# Shaping a minibinder against holo-[acyl-carrier-protein] synthase

A lone tryptophan sits on a helix at this site on holo-[acyl-carrier-protein] synthase from Mycobacteriales, in the company of phenylalanines, arginines and a proline-rich loop. An 83-residue minibinder meets this surface with three strands and their connecting loops.

Target sequence: MNRVGIDIAEVARVEESLALFGPRFTTRVFTSREIDDCAGDARRLTARWAAKEAAVKALRLGPDVPTPPREAEVVGTPHGPELRLHGGLAAHARRQGWIRAELSLTHTDASAAAVVLAELAEPDPGR

Starting binder: EIEFKGYKAQQRLEKFGNFGIFFLVLRDKNGNVIFEKDFEFVNFNEKEKKKKEKELKKKLEKVLPDNEELISAILAEFESLVQ

A model of the two together, with the target as the first chain:
Amino acid sequence: MNRVGIDIAEVARVEESLALFGPRFTTRVFTSREIDDCAGDARRLTARWAAKEAAVKALRLGPDVPTPPREAEVVGTPHGPELRLHGGLAAHARRQGWIRAELSLTHTDASAAAVVLAELAEPDPGR
Amino acid sequence: EIEFKGYKAQQRLEKFGNFGIFFLVLRDKNGNVIFEKDFEFVNFNEKEKKKKEKELKKKLEKVLPDNEELISAILAEFESLVQ
Repeated sequence: MNRVGIDIAEVARVEESLALFGPRFTTRVFTSREIDDCAGDARRLTARWAAKEAAVKALRLGPDVPTPPREAEVVGTPHGPELRLHGGLAAHARRQGWIRAELSLTHTDASAAAVVLAELAEPDPGR
Repeated sequence: EIEFKGYKAQQRLEKFGNFGIFFLVLRDKNGNVIFEKDFEFVNFNEKEKKKKEKELKKKLEKVLPDNEELISAILAEFESLVQ
């Protein structure tokens, strides 16, 4: 069974938050690793924002479940960006039977998009 | 953005699923930052909104003791953002 989440975000909105609030904005939304990986590039930060939104959409959580953005971390690897869930979001994914999650990111000068594809274990029939 | 008697207040709410992050910066007539506030809504519900509004009002009253009109304008925008 698979679940999918997708999001598109506007670079200009992230640029505005960066200009108005600087590190107060970035440290609340992104992990220190994400900030370092993006090296100040608003397009790359916007892609991480879209990835966090896509991950939350794929989790299909109820309206009262907290969704802290830093719990959906994007980590750069030699094989491309990877999604790492932490804390409450990781616990929800585990309870739902998430085996793995794939992440793809892209951006232009104006927009960034992310897709998360999760593979879930099938429920044990009658067990 | 609110401008009032030379003061400038800029507010943003960043929503992320059921999570919210609020930012405020207040500048005087010379552009100097005189107040900054940011906080999180762990659950984006009416109880948390009212609690944070009360806390924000108290902080603003300390920084702007003679500016009730500006404080009211900031709080009105806050309520609109968190709706």

All structures and effects described here come from computational prediction, with nothing measured. Each mutant alters the running best, initially the starting binder, and its substitutions carry forward only if it improves on that design.

## The target's loop and neighbouring helices

What would you expect from changing binder asparagine 18 to arginine and glutamate 40 to aspartate? Expect weaker binding. The binder's loop residue Asn18 hydrogen-bonds to target Gly62, Val65 and Thr67, whereas arginine engages only Pro63, suggesting a poorer fit to that loop. Binder Asp40 keeps the salt bridge to target Arg28 but stops packing against it, so either substitution could contribute.

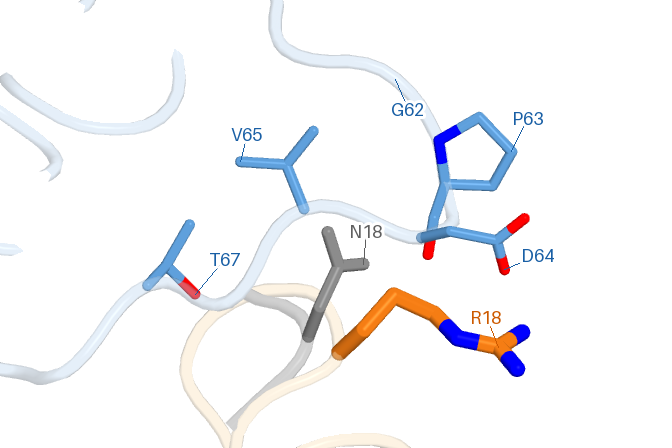
Binder asparagine 18 to arginine, with the old side chain gray, the new one orange, and target residues including Gly62, Pro63 and Val65 blue. Each close-up shows one of several predicted models, with close polar atoms joined by dashes; the text goes by what most predictions agree on, which may be fewer bonds.

True or false: would changing valine 25 to tyrosine and phenylalanine 39 to isoleucine boost the binder's affinity? False; predicted affinity goes down. Tyrosine meets target Phe21 as valine does, while isoleucine gives up a glancing contact with target Arg28. That arginine also loses contacts with binder Phe23 and Asp38, which may explain the decline.

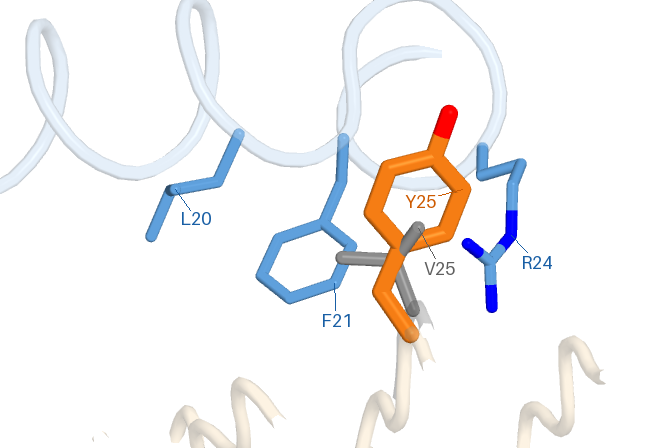
Binder valine 25 to tyrosine, beside target Leu20, Phe21 and Arg24.

Is it true that changing asparagine 18 to phenylalanine and leucine 24 to tryptophan leaves the binder behind the running best? True; it is predicted to bind far less well. Phenylalanine rests against target Pro63, but its ring cannot replace asparagine's hydrogen bonds. Tryptophan preserves the backbone bond to target Arg24, so suspicion falls on position 18.

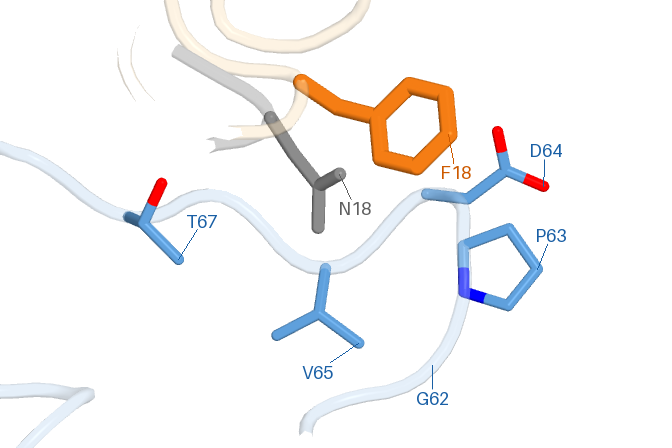
Binder asparagine 18 to phenylalanine, beside target Gly62, Pro63 and Val65.

What does changing binder phenylalanine 16 to glutamine and leucine 24 to phenylalanine do to affinity? It lowers it, in the prediction. On the binder's second strand, glutamine still lies against target Trp49, Lys52, Glu53 and Pro69, and even adds hydrogen bonds. However, backbone bonds to target Thr67 and Arg24 disappear, perhaps outweighing those gains.

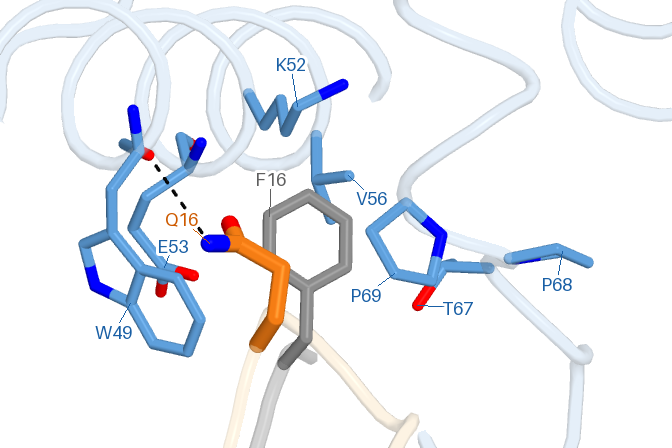
Binder phenylalanine 16 to glutamine, among target Trp49, Lys52, Glu53 and Pro69.

True or false: does changing binder phenylalanine 16 to tyrosine and lysine 37 to tyrosine make little difference? False; modelled binding deteriorates. Binder Tyr16 leaves target Lys52 and Glu53 for Val29, possibly to accommodate its hydroxyl. The binder's fourth strand also loses backbone bonds to target Arg24 and Arg28.

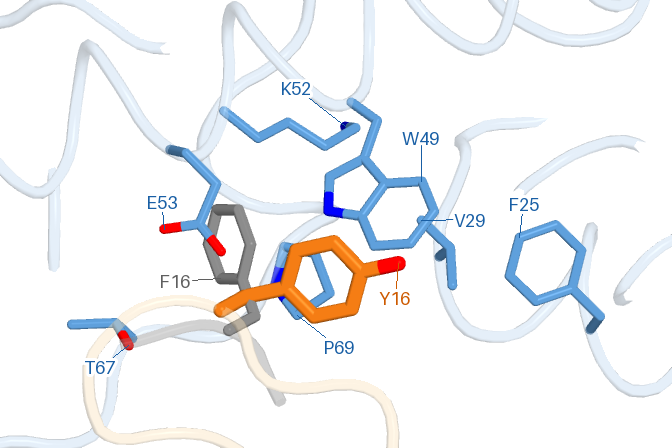
Binder phenylalanine 16 to tyrosine, among target Val29, Trp49 and Pro69.

What would you expect from changing binder phenylalanine 19 to histidine and phenylalanine 23 to arginine? Expect weaker binding. Histidine retains the contacts with the target's loop. On the third strand, binder Arg23 stops packing against target Arg24 and Arg28, plausibly through charge repulsion, and binder Leu24 and Glu36 lose contacts with Arg24 too.

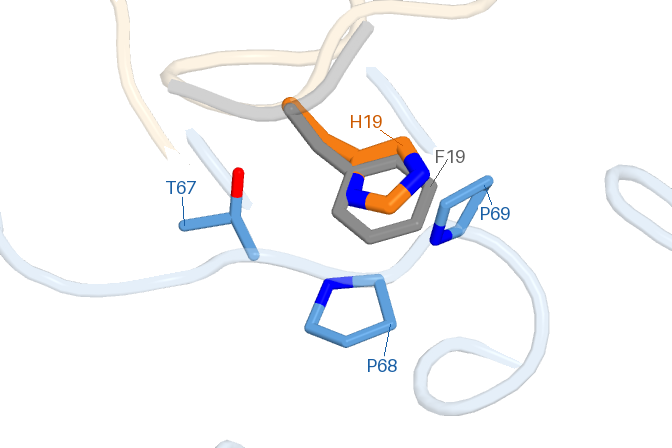
Binder phenylalanine 19 to histidine, beside target Thr67, Pro68 and Pro69.

Would changing binder phenylalanine 19 to lysine and leucine 24 to phenylalanine boost affinity? No; computed affinity falls. Lysine holds target Thr67 but leaves Pro68 and Pro69, while binder Phe24 keeps its backbone bond to target Arg24. Losses elsewhere may matter: binder Val42 parts from target Pro66, and binder Asp38 loses its backbone bond to target Arg28.

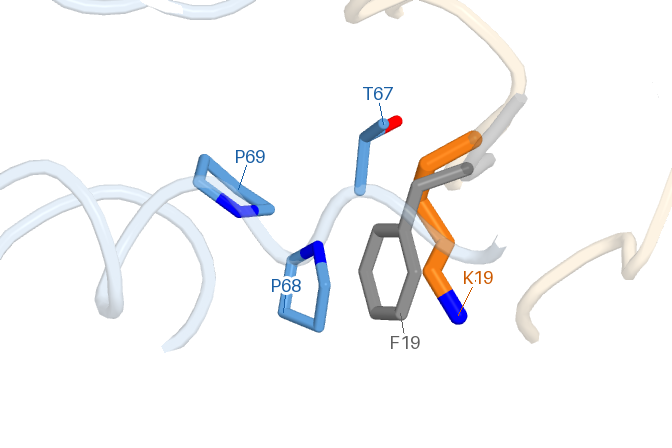
Binder phenylalanine 19 to lysine, beside target Thr67, Pro68 and Pro69.

## The target's arginine pair

Is it true that changing valine 25 to tyrosine and lysine 37 to tyrosine weakens the binder's hold? True; predicted binding is much weaker. Binder Tyr25 now reaches target Arg24 as well as Phe21, and binder Asn43 gains bonds to the target's loop. Yet the fourth strand's backbone bonds to target Arg24 and Arg28 vanish, and the additions apparently fail to compensate.

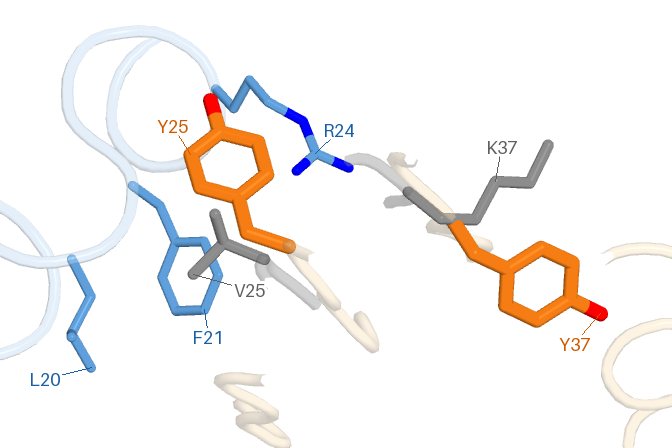
Binder valine 25 to tyrosine and lysine 37 to tyrosine, near target Phe21 and Arg24.

What does changing binder leucine 24 to valine and aspartate 38 to glycine do to affinity? It lowers predicted affinity sharply. Binder Asp38 forms salt bridges with both target Arg24 and Arg28, and glycine has no charge to offer them. Backbone bonds from binder positions 24, 37 and 38 also go, suggesting a loosened sheet edge.

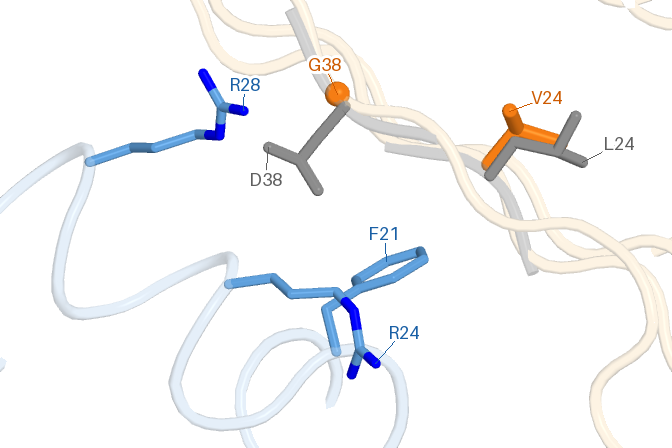
Binder aspartate 38 to glycine and leucine 24 to valine, near target Phe21, Arg24 and Arg28.

## The binder's second strand and adjoining loop

True or false: does changing binder glutamine 10 to methionine and phenylalanine 16 to glycine barely affect binding? False; modelled binding deteriorates greatly. Methionine touches target Leu20 as glutamine does. Glycine removes the ring lying against target Trp49, Lys52, Glu53 and Pro69, probably leaving that pocket underfilled, and backbone bonds to target Thr67 are lost.

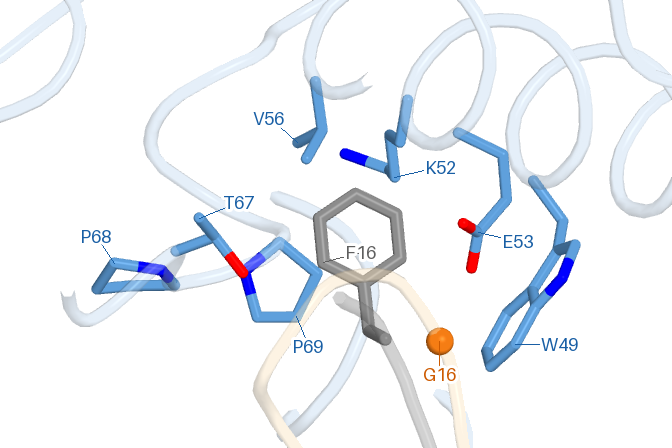
Binder phenylalanine 16 to glycine, among target Trp49, Lys52, Glu53 and Pro69.

What would you expect from changing binder glutamine 10 to methionine and glutamate 36 to glutamine? Expect weaker binding. Contact with target Leu20 persists, but binder Gln36 offers target Arg24 a neutral hydrogen bond in place of a salt bridge. The missing charge is the likelier cause.

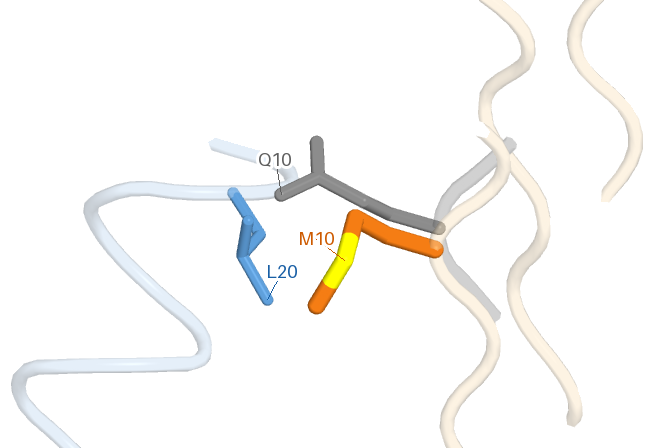
Binder glutamine 10 to methionine, beside target Leu20.

Would changing binder glutamate 14 to aspartate and glutamate 36 to aspartate boost affinity? No; predicted affinity drops. Binder Asp14 keeps its contacts and adds a salt bridge to target Arg13. Binder Asp36 still pairs with target Arg24, but neither it nor binder Phe23 lies against that arginine any longer, hinting that reach matters alongside charge.

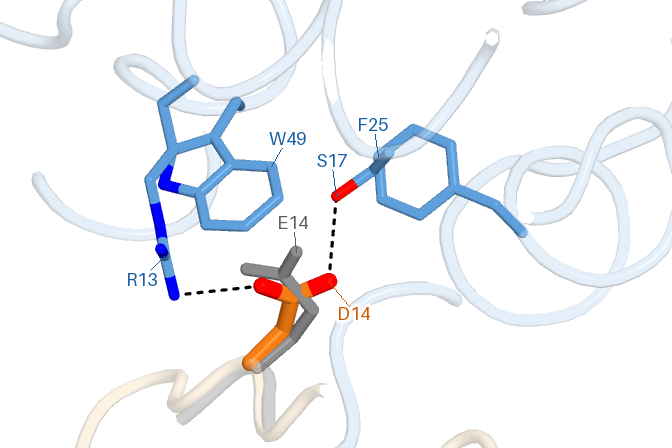
Binder glutamate 14 to aspartate, among target Arg13, Ser17, Phe25 and Trp49.

Is it true that changing glutamine 10 to asparagine and arginine 12 to phenylalanine puts the binder below the running best? True; computed binding is far weaker. Asparagine still touches target Leu20. Phenylalanine finds new packing but forfeits the salt bridge to target Glu16, and it may crowd binder Glu14, which loses contacts with target Ser17 and Phe25.

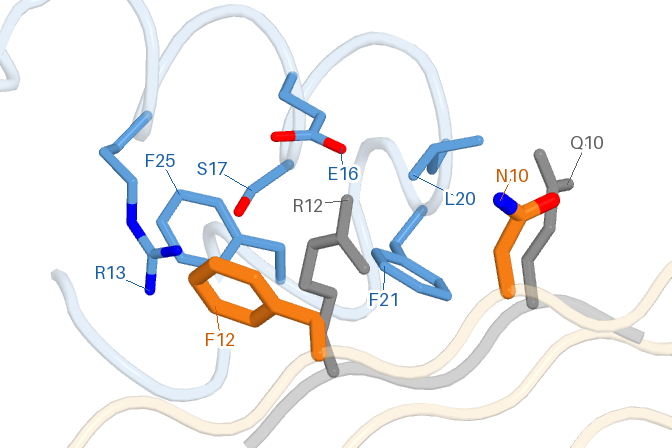
Binder arginine 12 to phenylalanine and glutamine 10 to asparagine, near target Glu16, Leu20 and Phe21.

What does changing binder phenylalanine 16 to glutamine and asparagine 18 to tyrosine do to affinity? It brings a large predicted fall. Glutamine stays against target Trp49 but loses Pro69, while tyrosine leans on target Gly62 and Pro63 without hydrogen bonding. Binder positions 16, 18 and 19 all lose their backbone bonds to target Thr67, probably loosening the hold on that loop.

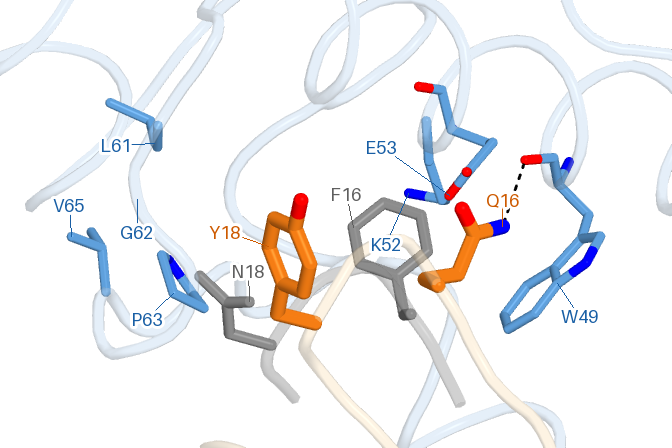
Binder phenylalanine 16 to glutamine and asparagine 18 to tyrosine, near target Trp49, Gly62 and Pro63.

True or false: does changing binder glutamine 10 to histidine and phenylalanine 19 to serine leave binding much the same? False; predicted binding improves, and this mutant becomes the running best. Histidine maintains contact with target Leu20. Serine gives up target Pro68 and Pro69 but adds a hydrogen bond to the Thr67 backbone, while binder Ile21 gains contact with target Val29. A small hydroxyl side chain may suit this loop, though neither substitution is tested alone.

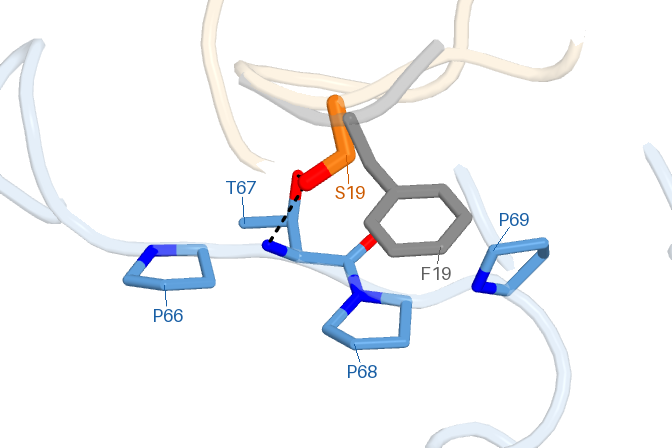
Binder phenylalanine 19 to serine, beside target Pro66, Thr67, Pro68 and Pro69.

What would you expect from changing glutamate 14 to tryptophan and phenylalanine 16 to leucine in this new running best? Expect stronger binding, so both substitutions carry forward. Tryptophan sacrifices the salt bridge that glutamate makes with target Arg13 in that design, but spreads across target Arg13, Val14, Ser17, Phe25 and Trp49, still hydrogen-bonding to Ser17. Leucine keeps the backbone bond to target Thr67 and restores position 16's packing against Trp49. Together they plausibly fill this largely hydrophobic surface better.

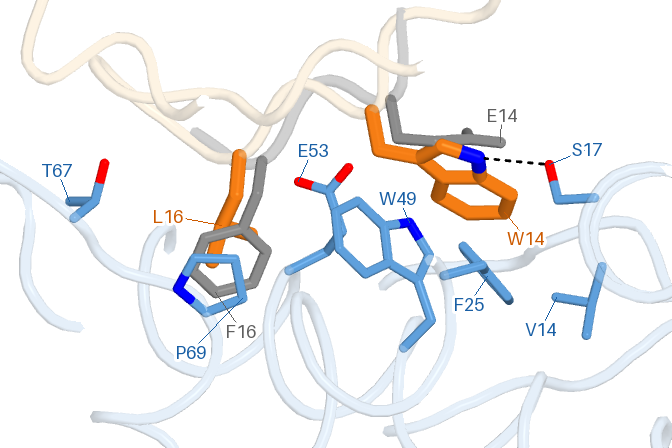
Binder phenylalanine 16 to leucine and glutamate 14 to tryptophan, among target Val14, Ser17, Phe25 and Trp49.

## The binder's first helix

Would changing binder glutamate 48 to threonine and lysine 58 to serine boost affinity? No; predicted affinity stays about level, and the running best stands. Neither helical position makes lasting contact with the target before or after, which probably explains the indifference.

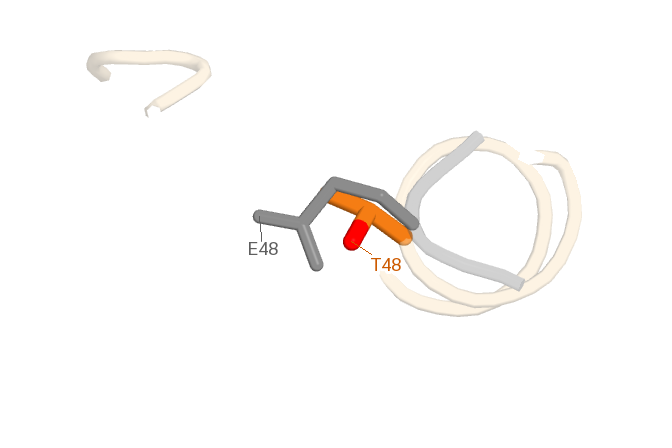
Binder glutamate 48 to threonine, with no target residue close enough to draw.

## The whole interface

Which design fares best overall? It combines glutamine 10 to histidine, glutamate 14 to tryptophan, phenylalanine 16 to leucine and phenylalanine 19 to serine. Its interface is confidently modelled, and it is predicted to bind far better than the starting binder.

Final binder: EIEFKGYKAHQRLWKLGNSGIFFLVLRDKNGNVIFEKDFEFVNFNEKEKKKKEKELKKKLEKVLPDNEELISAILAEFESLVQ

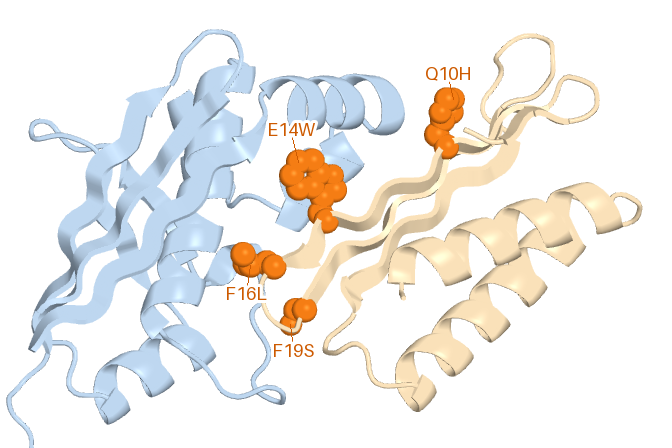
The final complex, with the target pale blue, the binder pale orange and side chains that differ from the start as orange spheres.

What does this target want from a binder? The predictions favor hydrophobic side chains around target Trp49, supplied by binder Trp14 and Leu16, and compact hydrogen-bonding ones against the target's loop, supplied by Asn18 and Ser19. They favor keeping binder Arg12 opposite target Glu16, with binder His10 on target Leu20. Around target Arg24 and Arg28, they favor the binder's aromatic Phe23, acidic Glu36 and Asp38, and intact backbone bonds.

Because substitutions come in pairs, each preference is an inference. With that caution, the predictions argue against glycine, glutamine or tyrosine at binder position 16, bulky residues at 18, arginine at 23, tyrosine at 25 or 37, and removing the charges at 12, 36 or 38.